Editing a minibinder against an archaeal GMP synthase

The target was glutamine-hydrolyzing GMP synthase from a Thermoproteota archaeon, possibly just one domain of it: MNKKIAILGPGGQYNHLIFRRIKELGYHAELMPLVKKTLDKIEEYDSIIIGGGPARLENNSEELKVVKELLLNEDKPVLGICLGFQAISLAYGGKLTRTQPAFGPQKIIVKEKNELFEGIPEVFLVWESHNDTVSELPKEFKVLAYAEKGHIEAAKHIKKKIYGVLFHPEVEHSQFGLKILLNFITLA

The starting binder was a 64-residue miniprotein: QREYTDAEMRRILEEAFRAVGGDLSRFEEEMQRLSKRLNLSEEQQERMLEIAMEIAFKAAKENQ

Backbone model:
């Protein structure tokens, strides 16, 4: 049976690319809004991707409340992309900081071998579009990769199958983006 | 709603990229202004972003 992927989109121009890439990999995907009502359907899916969006997250943001509820009640693999990574980090007590806007190519340096980056070189070029970075990672998480500029680009939960990337693997020009998504989807 | 070919959109975006001297932050600002001025649909904005990515990645590789 093919895996079913839930894509929770908080808005913006990138979530349809996530959907397109998952379909290109041959998996069933559903793009749904990142709202509380969507959580009623989440049990139908094998893996969850939380997409990017234009909103800046704050402690009382509705998006963050939904992500907190999802993470409390869910043992399925979760990947947060851009805003999704920021939301996961805040949900576990991490911190964000406003930086210079990032819009364009960014070199990634893999810090530690891991299943998300299996078969991927230590250094590769990806697309970024964000205004905030994770400045303090929750203690339940460890860093997987840094930007060449030094900020955190990827992290994973130490015990759970919860991952985050600040860059956009769904963008065609992000090197190895499809492989990263496939590695996430095929997590046993 | 005016239609733009990929070639027309690329020319507009290349001119904008040159006008800001390749500064990606300013390029993003110009893209936002262009989107409003040209009254682009969501689909057209998505296509504009794809072409802008091509321009930005080409420039990044040339500057390695």
């Amino acid at each position: 049976m093919n895996k079913k992927i839930a894509i929770l989109g908080p808005g913006g121009q990138y979530n349809h690319l996530i959907f397109r890439r998952i379909k290109e990999l041959g998996y069933h995907a559903e793009l749904m809004p990142l709202v509380k009502k969507t959580l009623d359907k989440i049990e139908e899916y094998d893996s969850i991707i939380i997409g990017g969006g234009p909103a800046r997250l704050e402690n009382n943001s509705e998006e963050l409340k939904v992500v907190k509820e999802l993470l409390l009640n869910e043992d399925k693999p979760v990947l947060g992309i851009c805003l999704g990574f920021q939301a996961i980090s805040l949900a576990y007590g991490g911190k964000l900081t406003r930086t210079q806007p990032a819009f364009g190519p960014q070199k990634i340096i893999v810090k530690e071998k891991n299943e998300l980056f299996e078969g991927i070189p230590e250094v590769f070029l990806v697309w970024e579009s964000h205004n905030d970075t994770v400045s303090e990672l929750p203690k339940e998480f460890k860093v997987l990769a840094y930007a060449e500029k030094g900020h955190i680009e990827a992290a994973k939960h130490i015990k759970k199958k919860i991952y985050g990337v600040l860059f956009h693997p769904e963008v065609e020009h992000s090197q190895f983006g499809l492989k990263i998504l496939l590695n996430f989807i095929t997590l046993a | 709603q005016r239609e733009y070919t990929d070639a027309e959109m690329r020319r507009i975006l290349e001119e904008a990229f040159r006008a800001v001297g390749g500064d990606l932050s300013r390029f993003e600002e110009e893209m936002q202004r262009l989107s409003k001025r040209l009254n682009l649909s969501e689909e057209q904005q998505e296509r504009m972003l794809e072409i802008a990515m091509e321009i930005a990645f080409k420039a990044a590789k040339e500057n390695q």

The site combined the target's helical residues Q13, Y14, H16, L17 and R20 with strands bearing F103, P105 and W127, and loops bearing P101, N131, V171 and H173. The binder met it with its second and third helices. All structures and outcomes here were computed, with no binding measurements behind them. Each variant was built on and compared with the working design, the best so far. Edits name binder residues, and the partners they touch are the target's.

The first edit was S25I, in helix 2, where serine only grazed target P101. The complex was predicted to be more stable, and this became the working design. Isoleucine rested against both P101 and A102, probably covering nonpolar surface that serine was too small to reach.

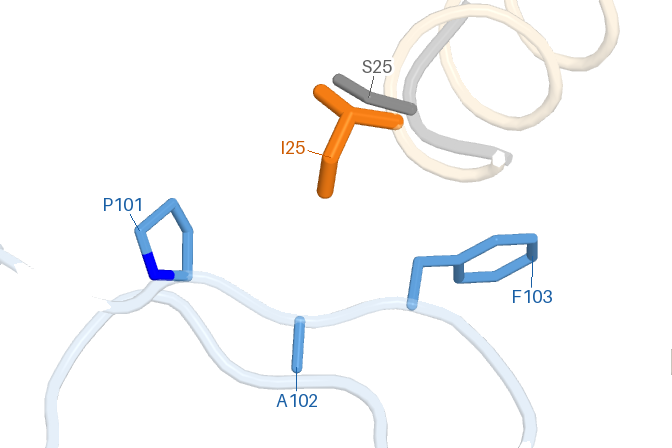
S25I near target P101, A102 and F103, with the old side chain gray, the new one orange and target residues blue. Only one of the repeated predictions is pictured each time, with dashes for its possible hydrogen bonds; only those that persist from model to model count as bonds in the text.

E46V, in helix 3, replaced a glutamate lying against target H16. This variant plausibly bound worse in the model. Valine touched Q13, H16 and L17, and binder E50 reached L17, but binder A56 left P105. Extra local contact evidently did not guarantee a better overall fit.

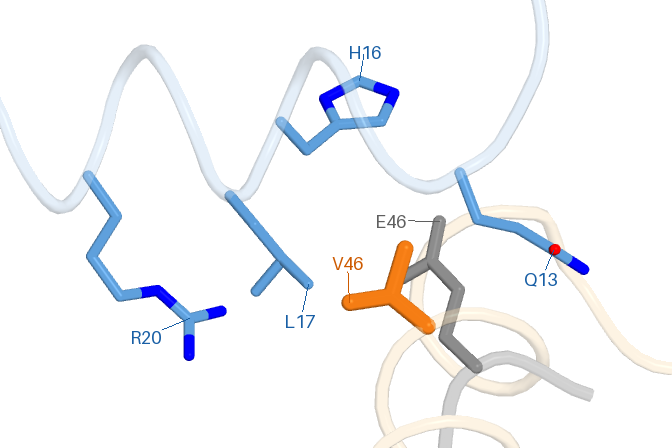
E46V beside target Q13, H16, L17 and R20.

E46I put a larger branched side chain against the same histidine. Predicted affinity fell. Isoleucine kept H16, to which binder E42 now hydrogen-bonded, but binder M53 lost Y14 and F57 lost V126, suggesting a shift along helix 3.

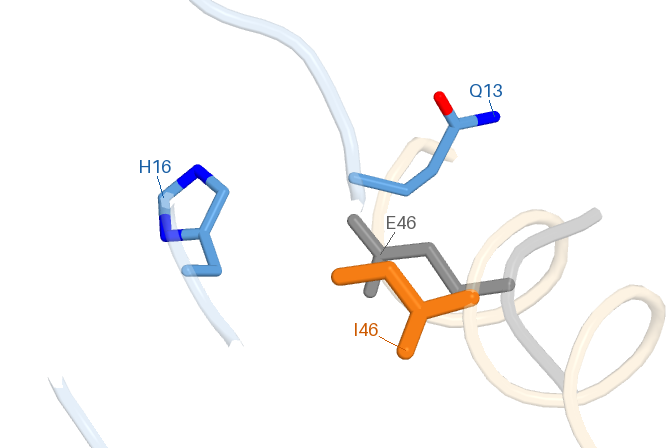
E46I beside target Q13 and H16.

A56V enlarged an alanine nestled against target P105 and W127. According to the model, it probably lowered affinity. Valine kept both partners, while binder M53, F57 and A60 lost Y14, V126 and P105, respectively. The added bulk may have propped the helix away.

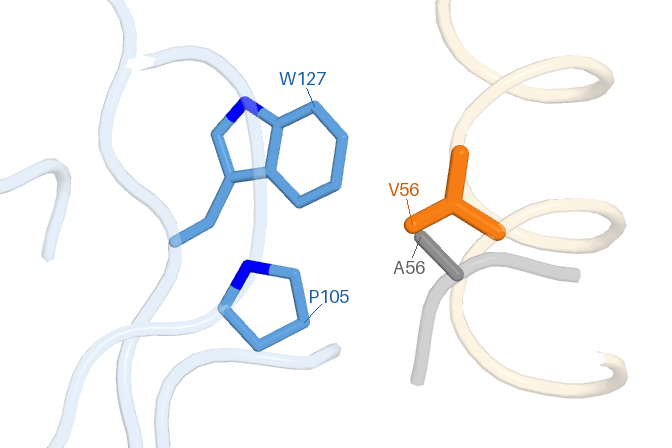
A56V beside target P105 and W127.

L49W changed the leucine lying among target Q13, Y14 and F103. The complex was expected to be far less stable. No reliable binding arrangement emerged, perhaps because the indole could not fit the leucine's space.

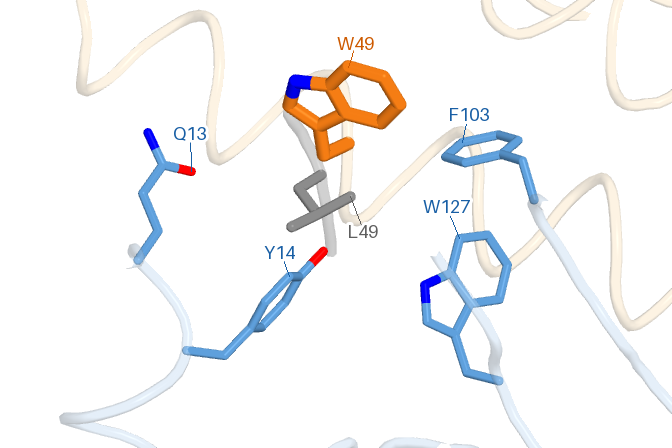
L49W with target Q13, Y14, F103 and W127.

M31R replaced a helix 2 methionine resting on target F103. Binding looked weaker in the prediction. Arginine hydrogen-bonded to Q13 but gave up F103, and binder A56 lost P105. The polar contact apparently did not repay the lost nonpolar packing.

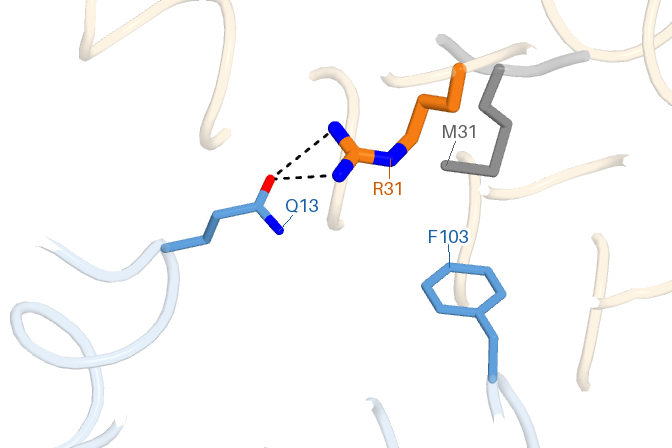
M31R near target Q13 and F103.

Next came I25Y+E28M+M53W+A56W. The old residues touched, in order, target P101 and A102; F103; Y14, W127 and V171; and P105 and W127. Computed affinity dropped sharply. The binder could not be placed with confidence; crowding around W127 seemed plausible, though no single edit could be blamed.

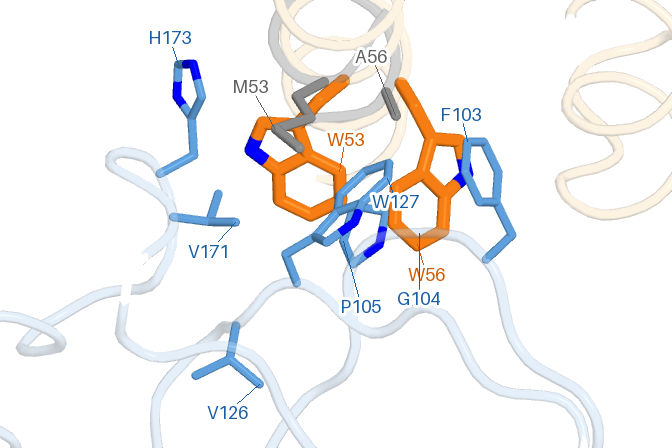
M53W and A56W laid onto the earlier design's pose, near target P105, W127, V171 and H173.

M53Q altered only the methionine against target Y14, W127 and V171. The model suggested a gain in affinity, and the edit was carried forward. Glutamine retained W127 and V171 and let go of Y14. These contacts did not explain the improvement.

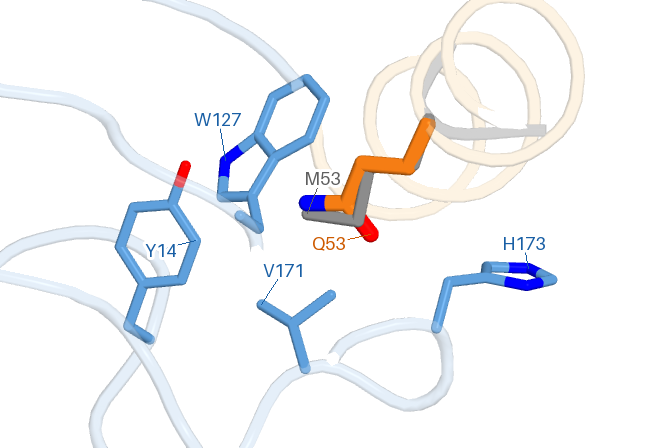
M53Q among target Y14, W127, V171 and H173.

Q53I then exchanged that glutamine, on target W127 and V171, for a branched hydrophobe. The predicted complex was less stable. Isoleucine added H173 and binder Q45 hydrogen-bonded to Q13, while binder A56 lost P105. A small change in seating may have outweighed the gains.

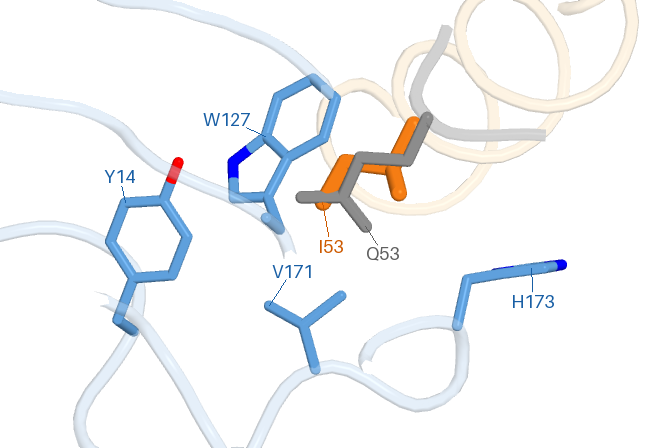
Q53I among target Y14, W127, V171 and H173.

In L24Y+L49Y+A56D+F57Y, binder L24 and A56 had touched target P105; L49 had touched Q13, Y14 and F103; and F57 had spanned P105, L125, V126, W127 and H173. This variant was expected to bind much worse. It had no dependable pose. Burying an aspartate or crowding position 49 could have been responsible, but the edits were not separated.

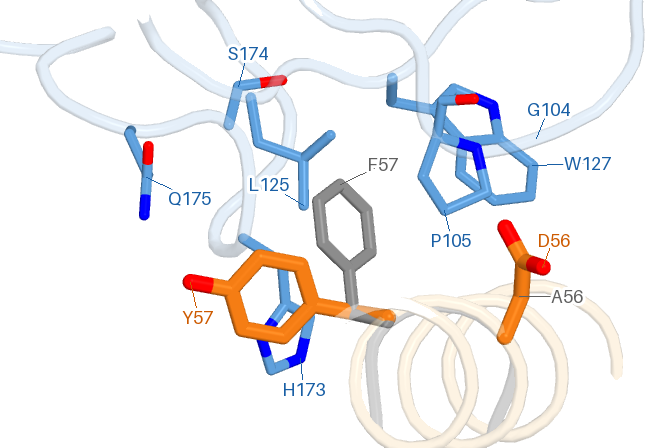
F57Y and A56D laid onto the earlier design's pose, near target P105, L125, W127 and H173.

L24V+E46S+L49Q+A56V again changed the L24 and A56 contacts with target P105, along with E46 on Q13 and H16, and L49 on Q13, Y14 and F103. Modelled affinity worsened greatly. The placement was uncertain. A56V had already been unfavorable alone, and losing the nonpolar leucine at 49 may have compounded it.

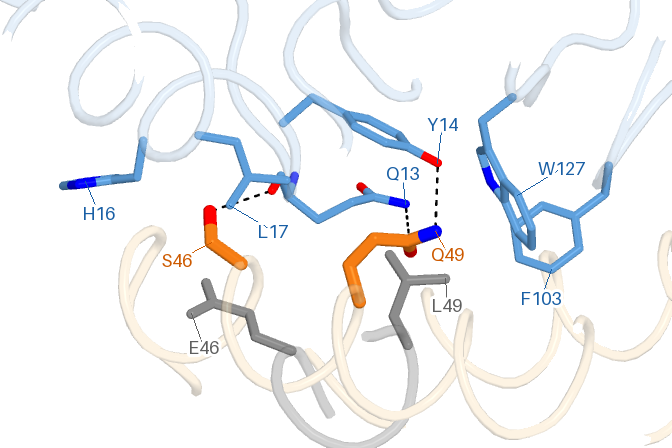
L49Q and E46S with target Q13, Y14, H16 and F103.

E28R+E46V+Q53I+F57W spanned both helices. Binder E28 had rested on target F103, E46 on Q13 and H16, Q53 on W127 and V171, and F57 on P105, L125, V126, W127 and H173. The set probably raised affinity, by the model's account, and became the working design. R28 kept F103 and hydrogen-bonded to N131 and the backbone of A102 and H130. I53 added Y14 and H173, while V46 and W57 kept their predecessors' partners. Binder E42 and Q45 hydrogen-bonded to H16 and Q13, although L49 left F103, E54 left H173 and A56 left P105. Since E46V and Q53I had each been unfavorable alone, the gain presumably came from the other edits or from the combination.

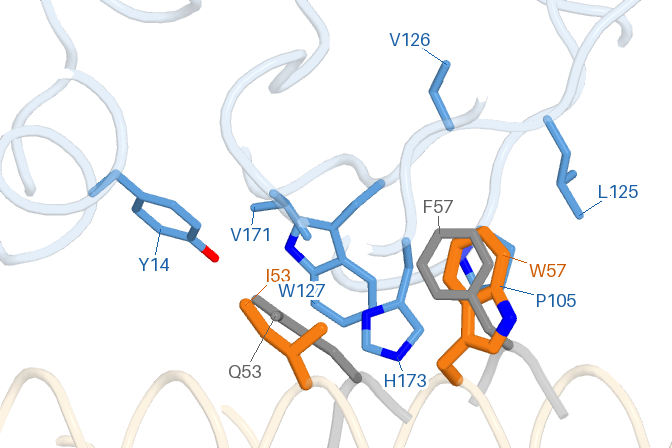
F57W and Q53I among target Y14, P105, L125, V126, W127, V171 and H173.

R28T shortened the arginine that lay on target F103 and bonded to A102, H130 and N131. The complex came out less stable in the calculation. Threonine made none of those bonds and hardly reached F103; binder I25 also lost A102, and M31 lost F103. Arginine's reach and hydrogen-bond donors therefore seemed to anchor helix 2.

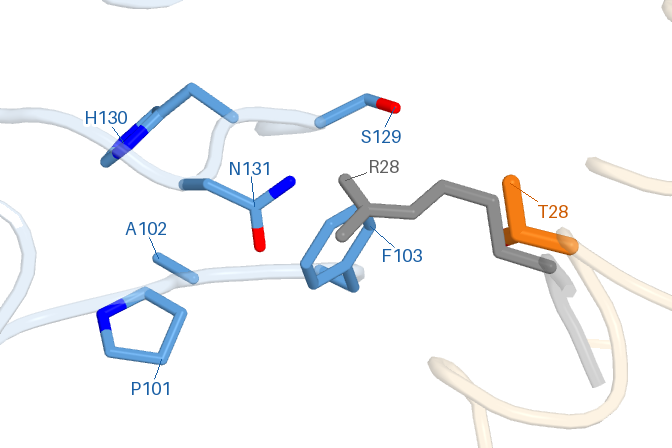
R28T near target A102, F103, H130 and N131.

K36R changed a helix 2 lysine with no persistent target contact. Binding was predicted to stay about the same, and lysine was kept. Arginine found no steady partner either, as one might expect away from the interface.

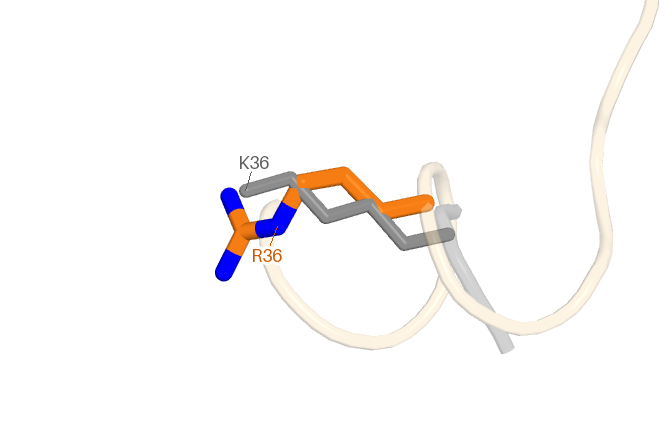
K36R, with no target residue near enough to draw.

L24I+R28H+E42F+E50L replaced L24 on target F103, R28 with its F103 contact and hydrogen bonds, E42 bonded to H16, and E50, which touched L17 and formed a salt bridge with R20. Predicted affinity declined. I24 and H28 lay on F103, F42 on G12, Q13 and H16, and L50 on L17, but those positions' hydrogen bonds and salt bridge were gone, and binder I25 lost A102. Together, the polar interactions were probably worth more than the substitute packing.

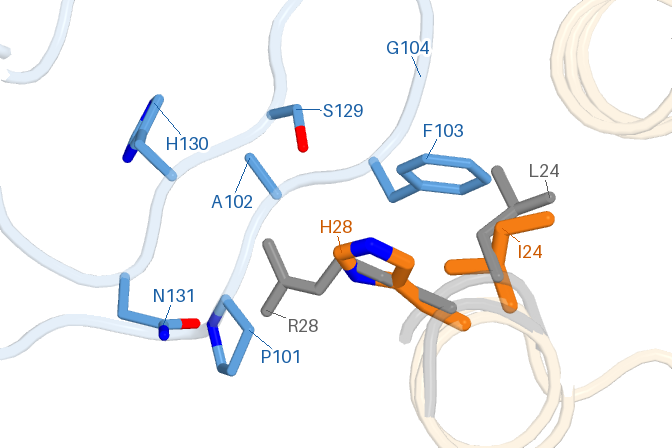
R28H and L24I near target A102, F103, H130 and N131.

I25L swapped the isoleucine on target P101 and A102 for its isomer. The model left affinity essentially unchanged, and isoleucine stayed. Leucine covered the same residues, suggesting that nonpolar bulk mattered more than branching.

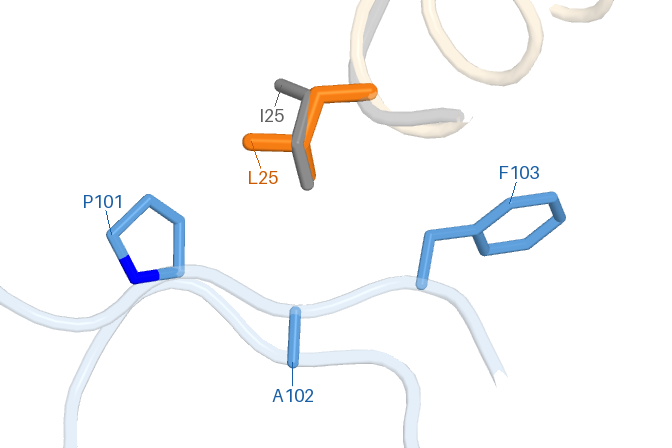
I25L beside target P101, A102 and F103.

I25Q+R28E+V46E+W57F changed I25 on target P101 and A102, R28 on F103 with its hydrogen bonds, V46 on Q13 and H16, and W57 on the patch from P105 to H173. The predicted complex was far less stable. Q25 only brushed Q100 and P101, E28 kept just F103, and E46 just Q13, while F57 held the tryptophan's partners. Binder L49 and E54 regained F103 and H173, but E42 lost H16 and Q45 its packing on Q13. Weakening both helix 2 anchors at once probably contributed.

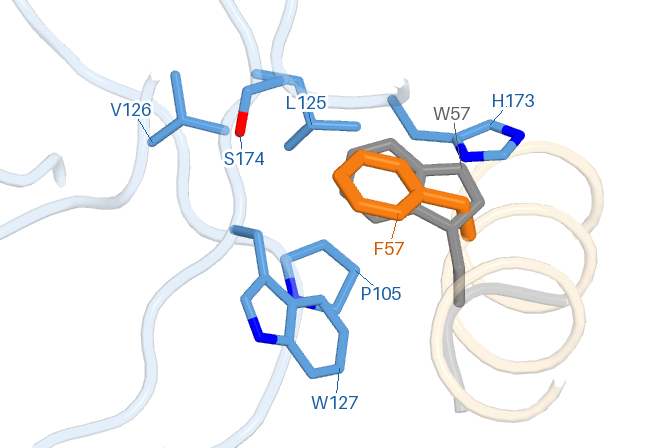
W57F beside target P105, L125, V126, W127 and H173.

The best design overall carried S25I+E28R+E46V+M53I+F57W, and was predicted to bind far better than the start, with a confidently modelled interface: QREYTDAEMRRILEEAFRAVGGDLIRFREEMQRLSKRLNLSEEQQVRMLEIAIEIAWKAAKENQ

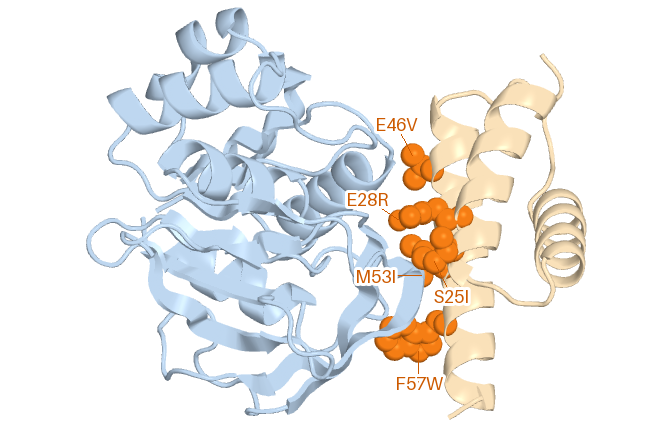
The final complex, with the target pale blue, the binder pale orange and side chains differing from the start as orange spheres.

On helix 2, the predictions favored isoleucine or leucine at 25 over target P101 and A102, methionine at 31 on F103, and arginine at 28 reaching N131 and the nearby backbone. On helix 3, they favored leucine at 49 against Q13 and Y14, a small alanine at 56 beside W127, and an aromatic at 57 across P105, L125, V126, W127 and H173. The best design also kept polar contacts from binder E42, Q45 and E50 to target H16, Q13 and R20, though these positions were never edited alone. Valine at 46 and isoleucine at 53 were favored only alongside R28 and W57; before that, glutamate and glutamine did better. The changes to avoid were extra bulk at 49 or 56, shortening the arginine at 28, and trading away established contacts merely to add new ones.